How does a small helical protein grip a surface that is both greasy and polar? This site on a CaiB/BaiF family protein from Bradymonadales mixes loop-borne tyrosines and phenylalanines with serines, threonines and glutamines, beside a helical stretch rich in charge. A partner has to cover the rings while compensating any polar groups it strips of water.

Target sequence: MNDTIPLGRREFEKALNDLLRAYQSTEEGQASYHSDDSVRCHHCMFTTGSTDCSFCTYCRDCQNCTYCTQCNECEHCHQSSYCVRSKRCASSSYLILSQDCTDCVFCFGCVGLVKKEFHILNQKFPRDRYFKLVKELKAALQIP

Starting binder, a 63-residue minibinder: GPPPPSPESFQELMKMMDEFADVYAEDPKAGLKLLKKAAKAAKNSGFSRYEIKQMEKILKRLQ

The two are predicted to dock like this:
């Protein structure tokens, strides 16, 4: 008598995930503020299109982020702000296309940096040169 | 604790932080003034202590 219950692993996991998503959206509506289209987000504000985030504010299309602010398309970031398309970063701000960075500010396409500023592809640049190059890179890579 | 910021308050502050990078690139002093203004606005609008500390940390790193 399990005709209404999917017994295949993938189908069952999908049904369970859909149930959790519906439940989470209801709970997050009570604990989150203006966070439409987000799934399993707790204590988030103005966070959209995101999944498995907690204490995030004004984030879009993020996954598994915590204590992040105004991050876009980021994954597994923590205490990071104003980051775009970055992964596994912590205590960082204004990172673009970077990953595994900690305590960094204004880095573009960087990997594994700690306490750095104005780096592109892990190379340090003067402040004005950094922004000039980043403007050109954003245009070439079609990053807004 | 204080109520969460209004949506308008949030959008304005986030716009200031988005603009900060462009302003700072062209005029560092003007950019830092904008960041200071944003940090004050965040304190007045009920942003979390964590978010405010992040803004202040950025300010300190870039001075």
């Amino acid at each position: 008598m399990n005709d209404t219950i999917p017994l295949g692993r993938r189908e069952f996991e999908k049904a369970l995930n859909d149930l959790l998503r519906a439940y989470q959206s209801t709970e997050e509506g009570q604990a989150s503020y203006h966070s439409d289209d987000s799934v399993r987000c707790h204590h988030c504000m103005f966070t959209t299109g995101s999944t498995d985030c907690s204490f995030c504010t004004y984030c879009r299309d993020c996954q598994n982020c915590t204590y992040c602010t105004q991050c876009n398309e980021c994954e597994h970031c923590h205490q990071s702000s104003y980051c775009v398309r970055s992964k596994r970063c912590a205590s960082s701000s204004y990172l673009i296309l970077s990953q595994d960075c900690t305590d960094c500010v204004f880095c573009f396409g960087c990997v594994g940096l700690v306490k750095k500023e104005f780096h592109i592809l892990n190379q340090k640049f003067p402040r004005d040169r950094y922004f000039k190059l980043v403007k050109e890179l954003k245009a070439a890579l079609q990053i807004p | 604790g204080p109520p969460p910021p209004s949506p308008e308050s949030f959008q304005e502050l986030m716009k200031m932080m988005d603009e900060f990078a462009d302003v700072y690139a062209e005029d560092p002093k003007a950019g830092l003034k904008l960041l200071k203004k944003a940090a004050k606005a965040a304190k007045n609008s009920g942003f979390s202590r964590y978010e405010i500390k992040q803004m202040e940390k950025i300010l300190k790193r870039l001075q």

All structures here are computed models, and all binding outcomes are predicted from them rather than measured. Each design is built on the incumbent, the best so far, and compared with it. Residues belong to the binder unless marked as the target's.

What does M14E/Y50F/R61Y, spanning helices 1 and 3, do to the starting binder?

Prediction: It ranks worse. Originally M14 lies against target Y58 and Q70, Y50 against target Y67 and Q79, and R61 forms salt bridges with target D103 and E117. The variant cannot be placed reliably, so no single substitution can be blamed.

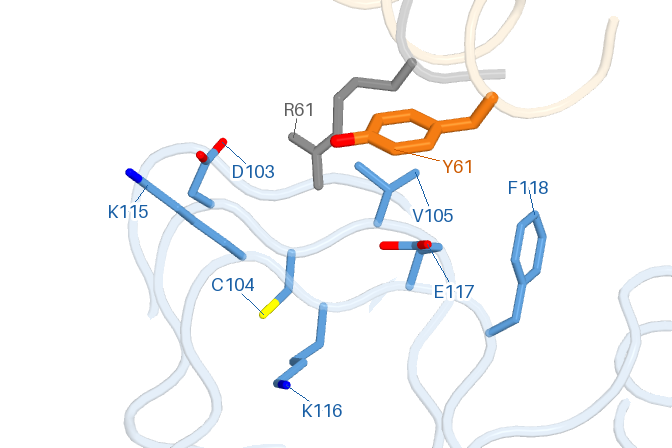
R61Y near target D103 and E117, with the old side chain gray, the new one orange and target residues blue. Only one of the repeated predictions is pictured each time, with dashes for its possible hydrogen bonds; the discussion ignores those that don't recur across predictions.

How does M14R fare alone in helix 1?

Prediction: The ranking is essentially unchanged, and the starting binder stays. Arginine trades methionine's contact with target Y58 for one with target Y82 and hydrogen-bonds to the backbone of target Q70. Gains and losses may cancel.

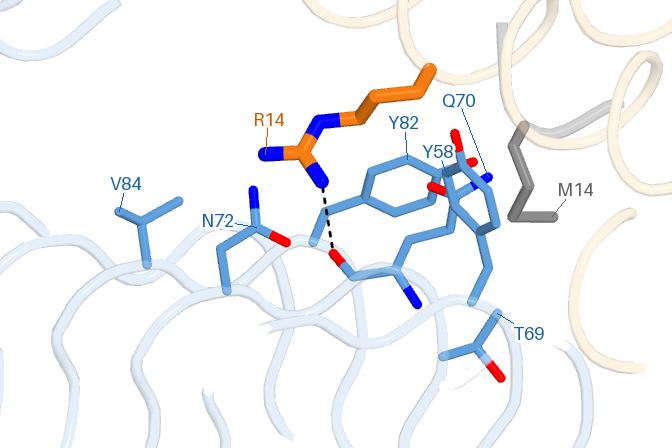
M14R among target Y58, Q70 and Y82.

What follows from A25W, late in helix 1?

Prediction: The substitution is computed to be unfavorable. Like alanine, tryptophan touches target F131 and makes a backbone hydrogen bond to target R127. These unchanged contacts leave the decline unexplained.

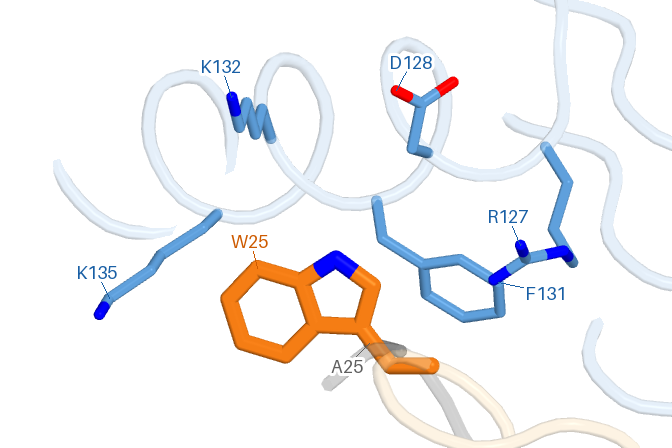
A25W beside target R127, F131 and K132.

How does helix 3 respond to I58K/R61A/L62Q?

Prediction: The modelled interaction gets weaker, and no dependable pose emerges. I58 had touched target S93, and L62 target F106 and F118. Making both polar while deleting the R61 salt bridges plausibly loosens this helix's hold.

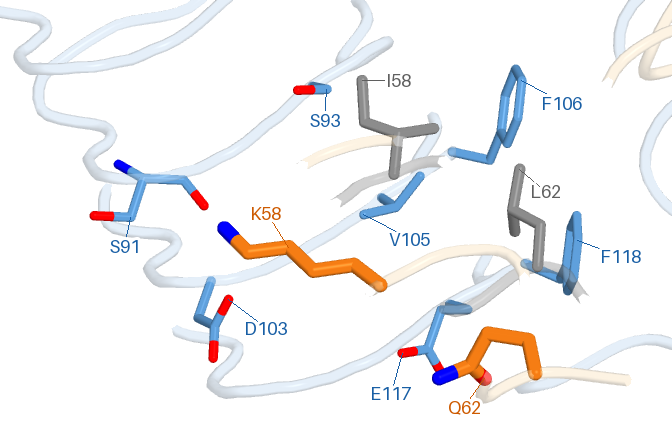
L62Q and I58K laid onto the earlier pose, near target S93, F106 and F118.

What is the effect of D18L/A21W/E51T?

Prediction: It underperforms in silico. Beforehand, D18 grazes target Q70, A21 rests on target F106, and E51 hydrogen-bonds to target T69. Tryptophan might crowd the interface and threonine might lack reach, but the new placement is too uncertain to tell.

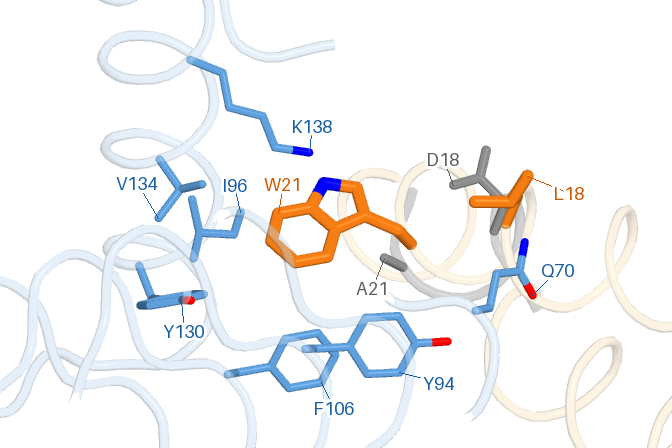
A21W and D18L near target Q70, Y94 and F106.

What happens when F20Y adds a hydroxyl to helix 1?

Prediction: It is predicted to impair binding. F20 nestles against target Y94 and F106, whereas the tyrosine variant has no trustworthy pose. The hydroxyl may be hard to accommodate beside those rings.

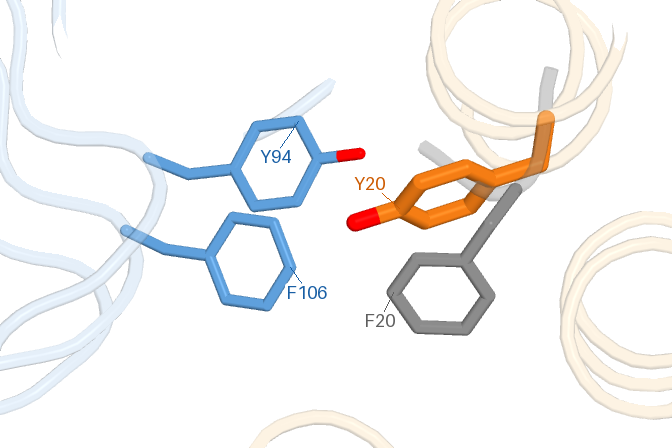
F20Y beside target Y94 and F106.

Where does P7E, early in helix 1, rank?

Prediction: It ranks better and becomes the incumbent. Proline touched target H34 and F46; glutamate keeps only the latter, and E51 loses its hydrogen bond to target T69. The contacts do not explain the gain, though glutamate generally suits a helix's amino end.

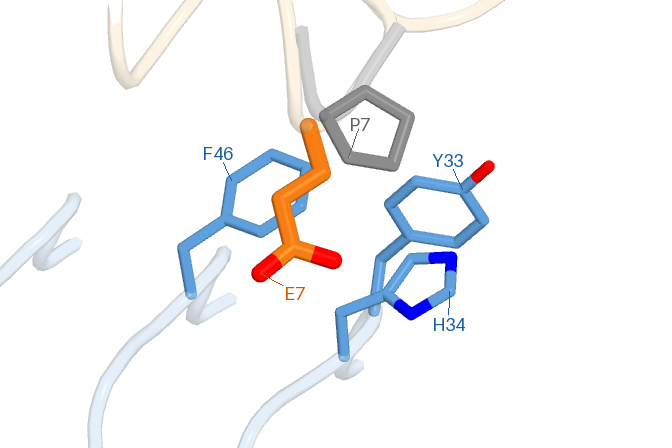
P7E near target Y33, H34 and F46.

With E7 carried forward, what does D18K/A21L/R61F do?

Prediction: The combination is computed to be unfavorable. In a shifted pose, L21 reaches target Y94, F106 and F131, and F61 meets target F106 and F118. However, D18's hydrogen bond to target Q70 and R61's salt bridges disappear, and the added nonpolar contact apparently fails to compensate.

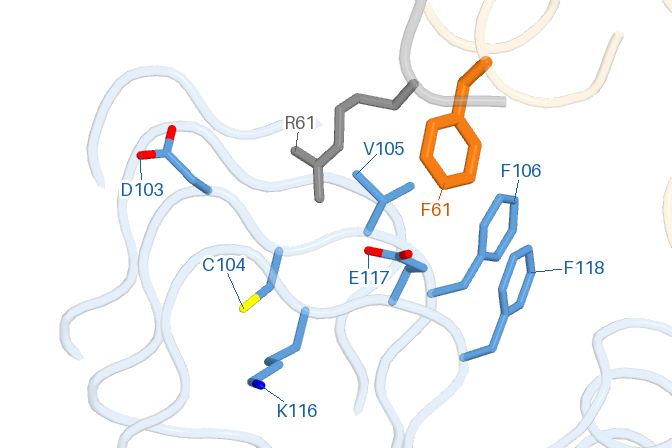
R61F among target D103, F106, E117 and F118.

How does F20G/Q54V compare?

Prediction: It ranks far worse, with no reliable placement. Glycine removes the ring that lay against target Y94 and F106, while valine cannot make Q54's hydrogen bond to the backbone of target Q79. Both are also poorer helix formers, which may contribute.

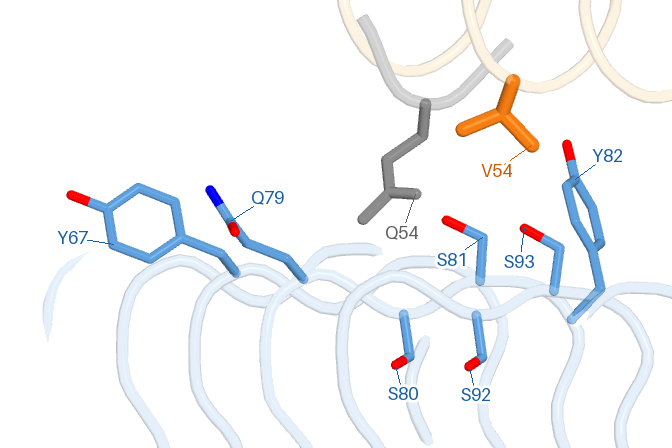
Q54V near target Q79, S81 and S93.

What comes of Y50L/I58W/R61L, all in helix 3?

Prediction: The modelled interaction weakens. L50 loses tyrosine's contact with target Y67, and L61 gives up the salt bridges, although W58 adds a hydrogen bond to target S93. The binder also shifts, rearranging helix 1 contacts, so the cost is hard to locate.

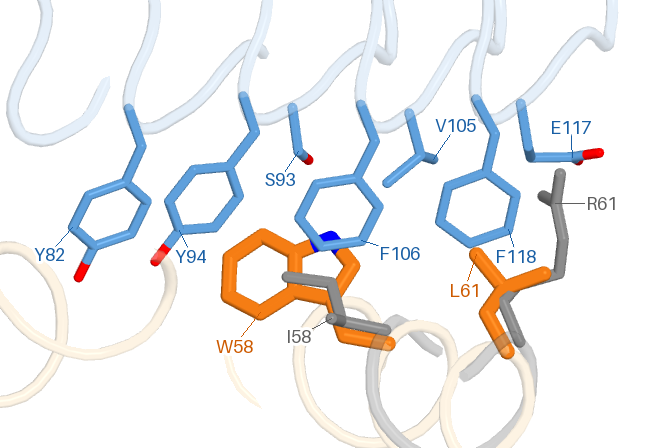
R61L and I58W near target S93, Y94 and E117, with the old binder laid onto the new pose.

What does the helix 1 pair M14R/A21Q do?

Prediction: It is predicted to improve binding, and both substitutions are kept. R14 hydrogen-bonds to target Q70 and leans on target Y82, replacing methionine's contacts with target Y58 and T69. Q21 retains alanine's contact with target F106 and extends to target Y94. M14R alone was neutral in the starting binder, which suggests that Q21 or the combination matters.

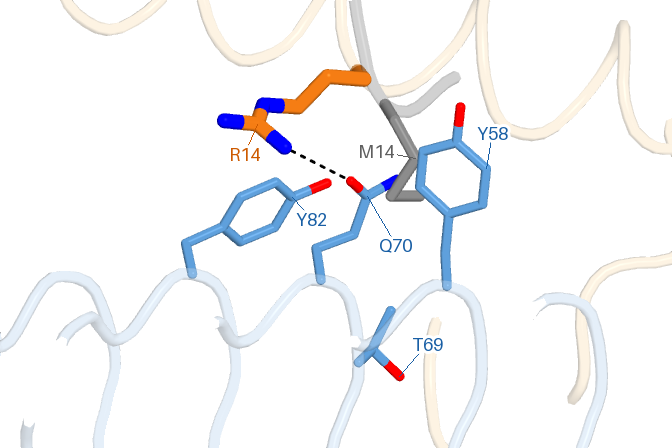
M14R beside target Y58, T69, Q70 and Y82.

On this incumbent, how does M17L/F20M/R61A perform?

Prediction: It outperforms the incumbent in silico and replaces it. L17 keeps target Y82 but leaves target Y94, and M20, unlike F20, has no consistent partner. A61 forfeits the salt bridges, sits against target V105 and F118, and makes a backbone hydrogen bond to target R127. A small residue may let helix 3 settle closer, but the three contributions cannot be separated.

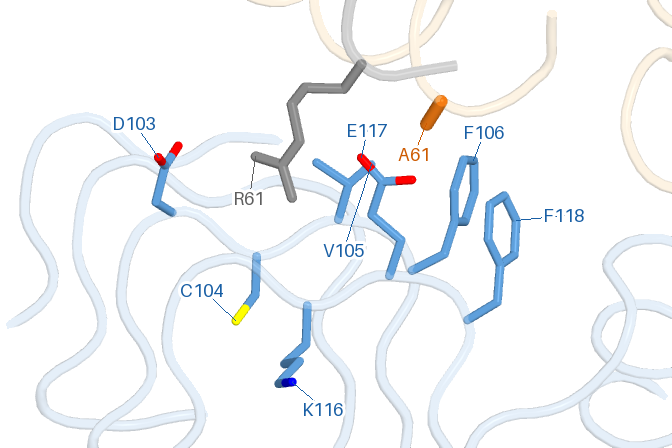
R61A among target D103, V105, E117 and F118.

What if Q21A now restores the original alanine?

Prediction: The modelled interaction gets much weaker. In the incumbent, Q21 hydrogen-bonds to target Y94 and lies against both that ring and target F131. Alanine keeps only the latter, and the salt bridge from D22 to target K135 also goes. Glutamine's length and amide both appear useful.

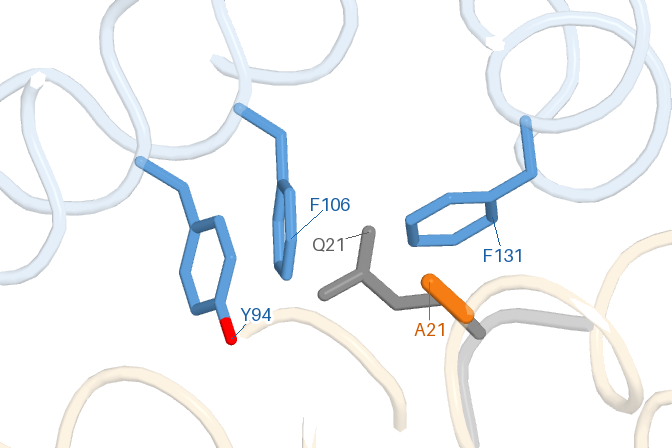
Q21A beside target Y94, F106 and F131.

How does E51D/I58M in helix 3 turn out?

Prediction: It ranks worse. The shorter D51 hydrogen-bonds to target T69 instead of target T57, while M58 retains isoleucine's aromatic neighbors. Y50 loses its packing against target Y67, and Q54 against target S81, hinting at a less snug helix.

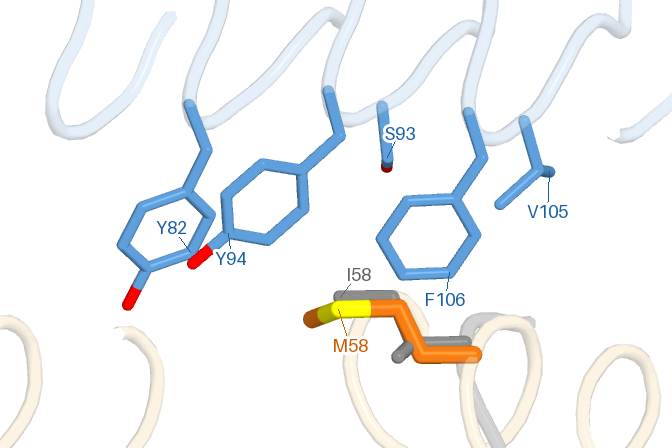
I58M among target Y82, Y94 and F106.

What results from F10D/Q11F/A61M?

Prediction: It is computed to be strongly unfavorable. F10 had covered target F46, T57, Y58 and Q70, whereas aspartate offers only a hydrogen bond to target Y58. F11 merely brushes that tyrosine, losing glutamine's hydrogen bond to it. M61 adds contact with target F106 and E117, but the helix 1 losses probably dominate.

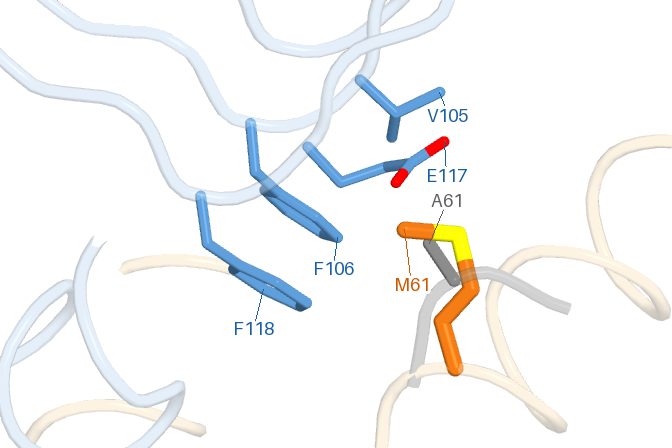
A61M near target V105, F106, E117 and F118.

What does I58M do by itself?

Prediction: It underperforms in silico. Methionine keeps target Y94 and F106 but loses target Y82, and hydrogen bonds from E51 to target T57 and from Q54 to target S81 vanish. Branched isoleucine may fit this aromatic patch better than a flexible chain.

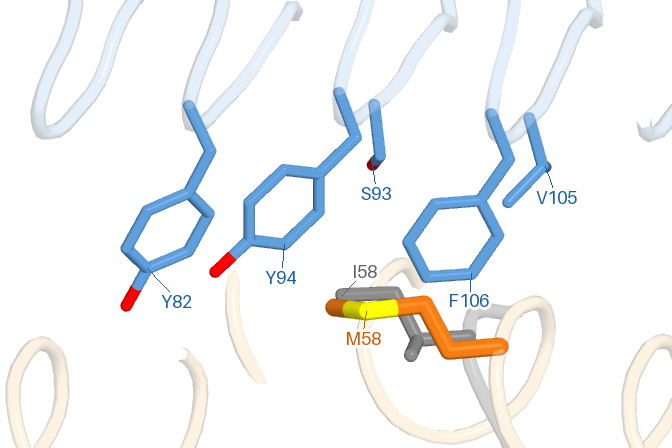
I58M beside target Y82, S93, Y94 and F106.

How does F10M/E26D, at opposite ends of helix 1, fare?

Prediction: It is predicted to impair binding. M10 preserves most of phenylalanine's contacts but misses target F46, while either acid at position 26 only skims target K132. The lost ring contact is the likelier cause, though it is not isolated.

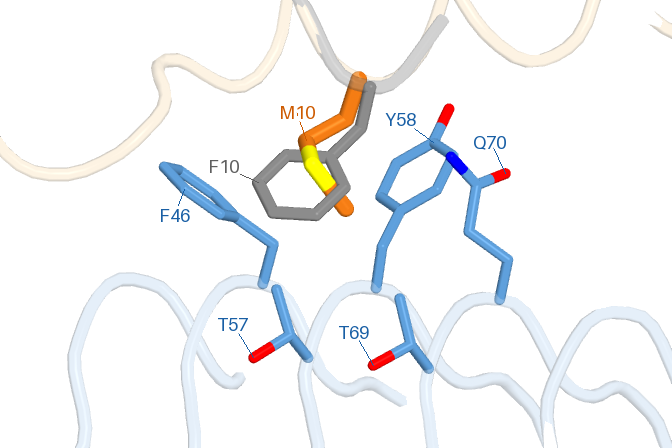
F10M among target F46, T57, Y58 and Q70.

What does Q21S, a swap between polar side chains, bring?

Prediction: It ranks worse. Serine stays against target F131 and finds a hydrogen bond to target K138, but loses target Y94, and D22 again parts from target K135. Polarity without reach seems insufficient.

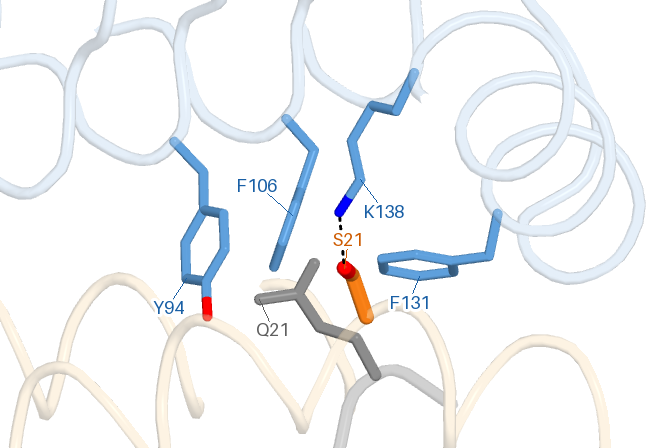
Q21S near target Y94, F131 and K138.

The best design overall is P7E/M14R/M17L/F20M/A21Q/R61A, which ranks far better than the start and has a confidently predicted interface.

Final sequence: GPPPPSEESFQELRKMLDEMQDVYAEDPKAGLKLLKKAAKAAKNSGFSRYEIKQMEKILKALQ

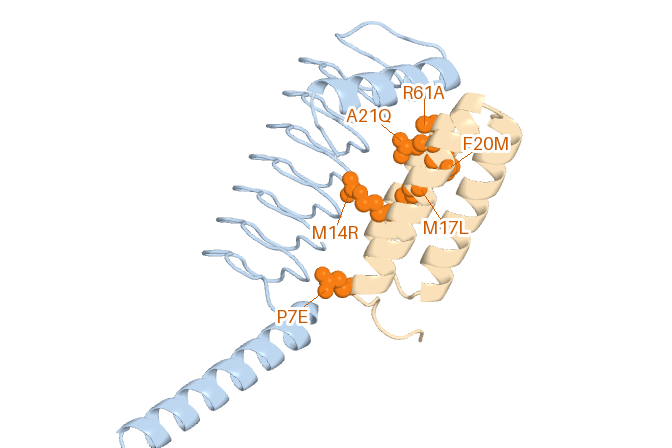
The whole final complex, with the target pale blue, the binder pale orange and side chains that differ from the start as orange spheres.

The predictions favor two helices that cover the target's aromatic residues and hydrogen-bond around them. On helix 1, the clearest preferences are glutamine at 21, long enough to bond to target Y94, and glutamate at 7, beside target F46. The favored interface also has phenylalanine at 10 across target F46 and Y58, polar Q11 and R14 bonding to target Y58 and Q70 respectively, leucine at 17 on target Y82, and D22 paired with target K135.

On helix 3, they favor isoleucine at 58 among target Y82, Y94 and F106, with hydrogen bonds from Y50, E51 and Q54. Small A61 and nonpolar L62 cover target F118, although neither position was varied alone; the salt bridges at 61 are dispensable in the final combination.

The models disfavor shortening Q21, tyrosine at 20, tryptophan at 25 and methionine at 58. Combined substitutions also argue, less directly, against replacing F10, putting glycine at 20, or making 58 and 62 polar.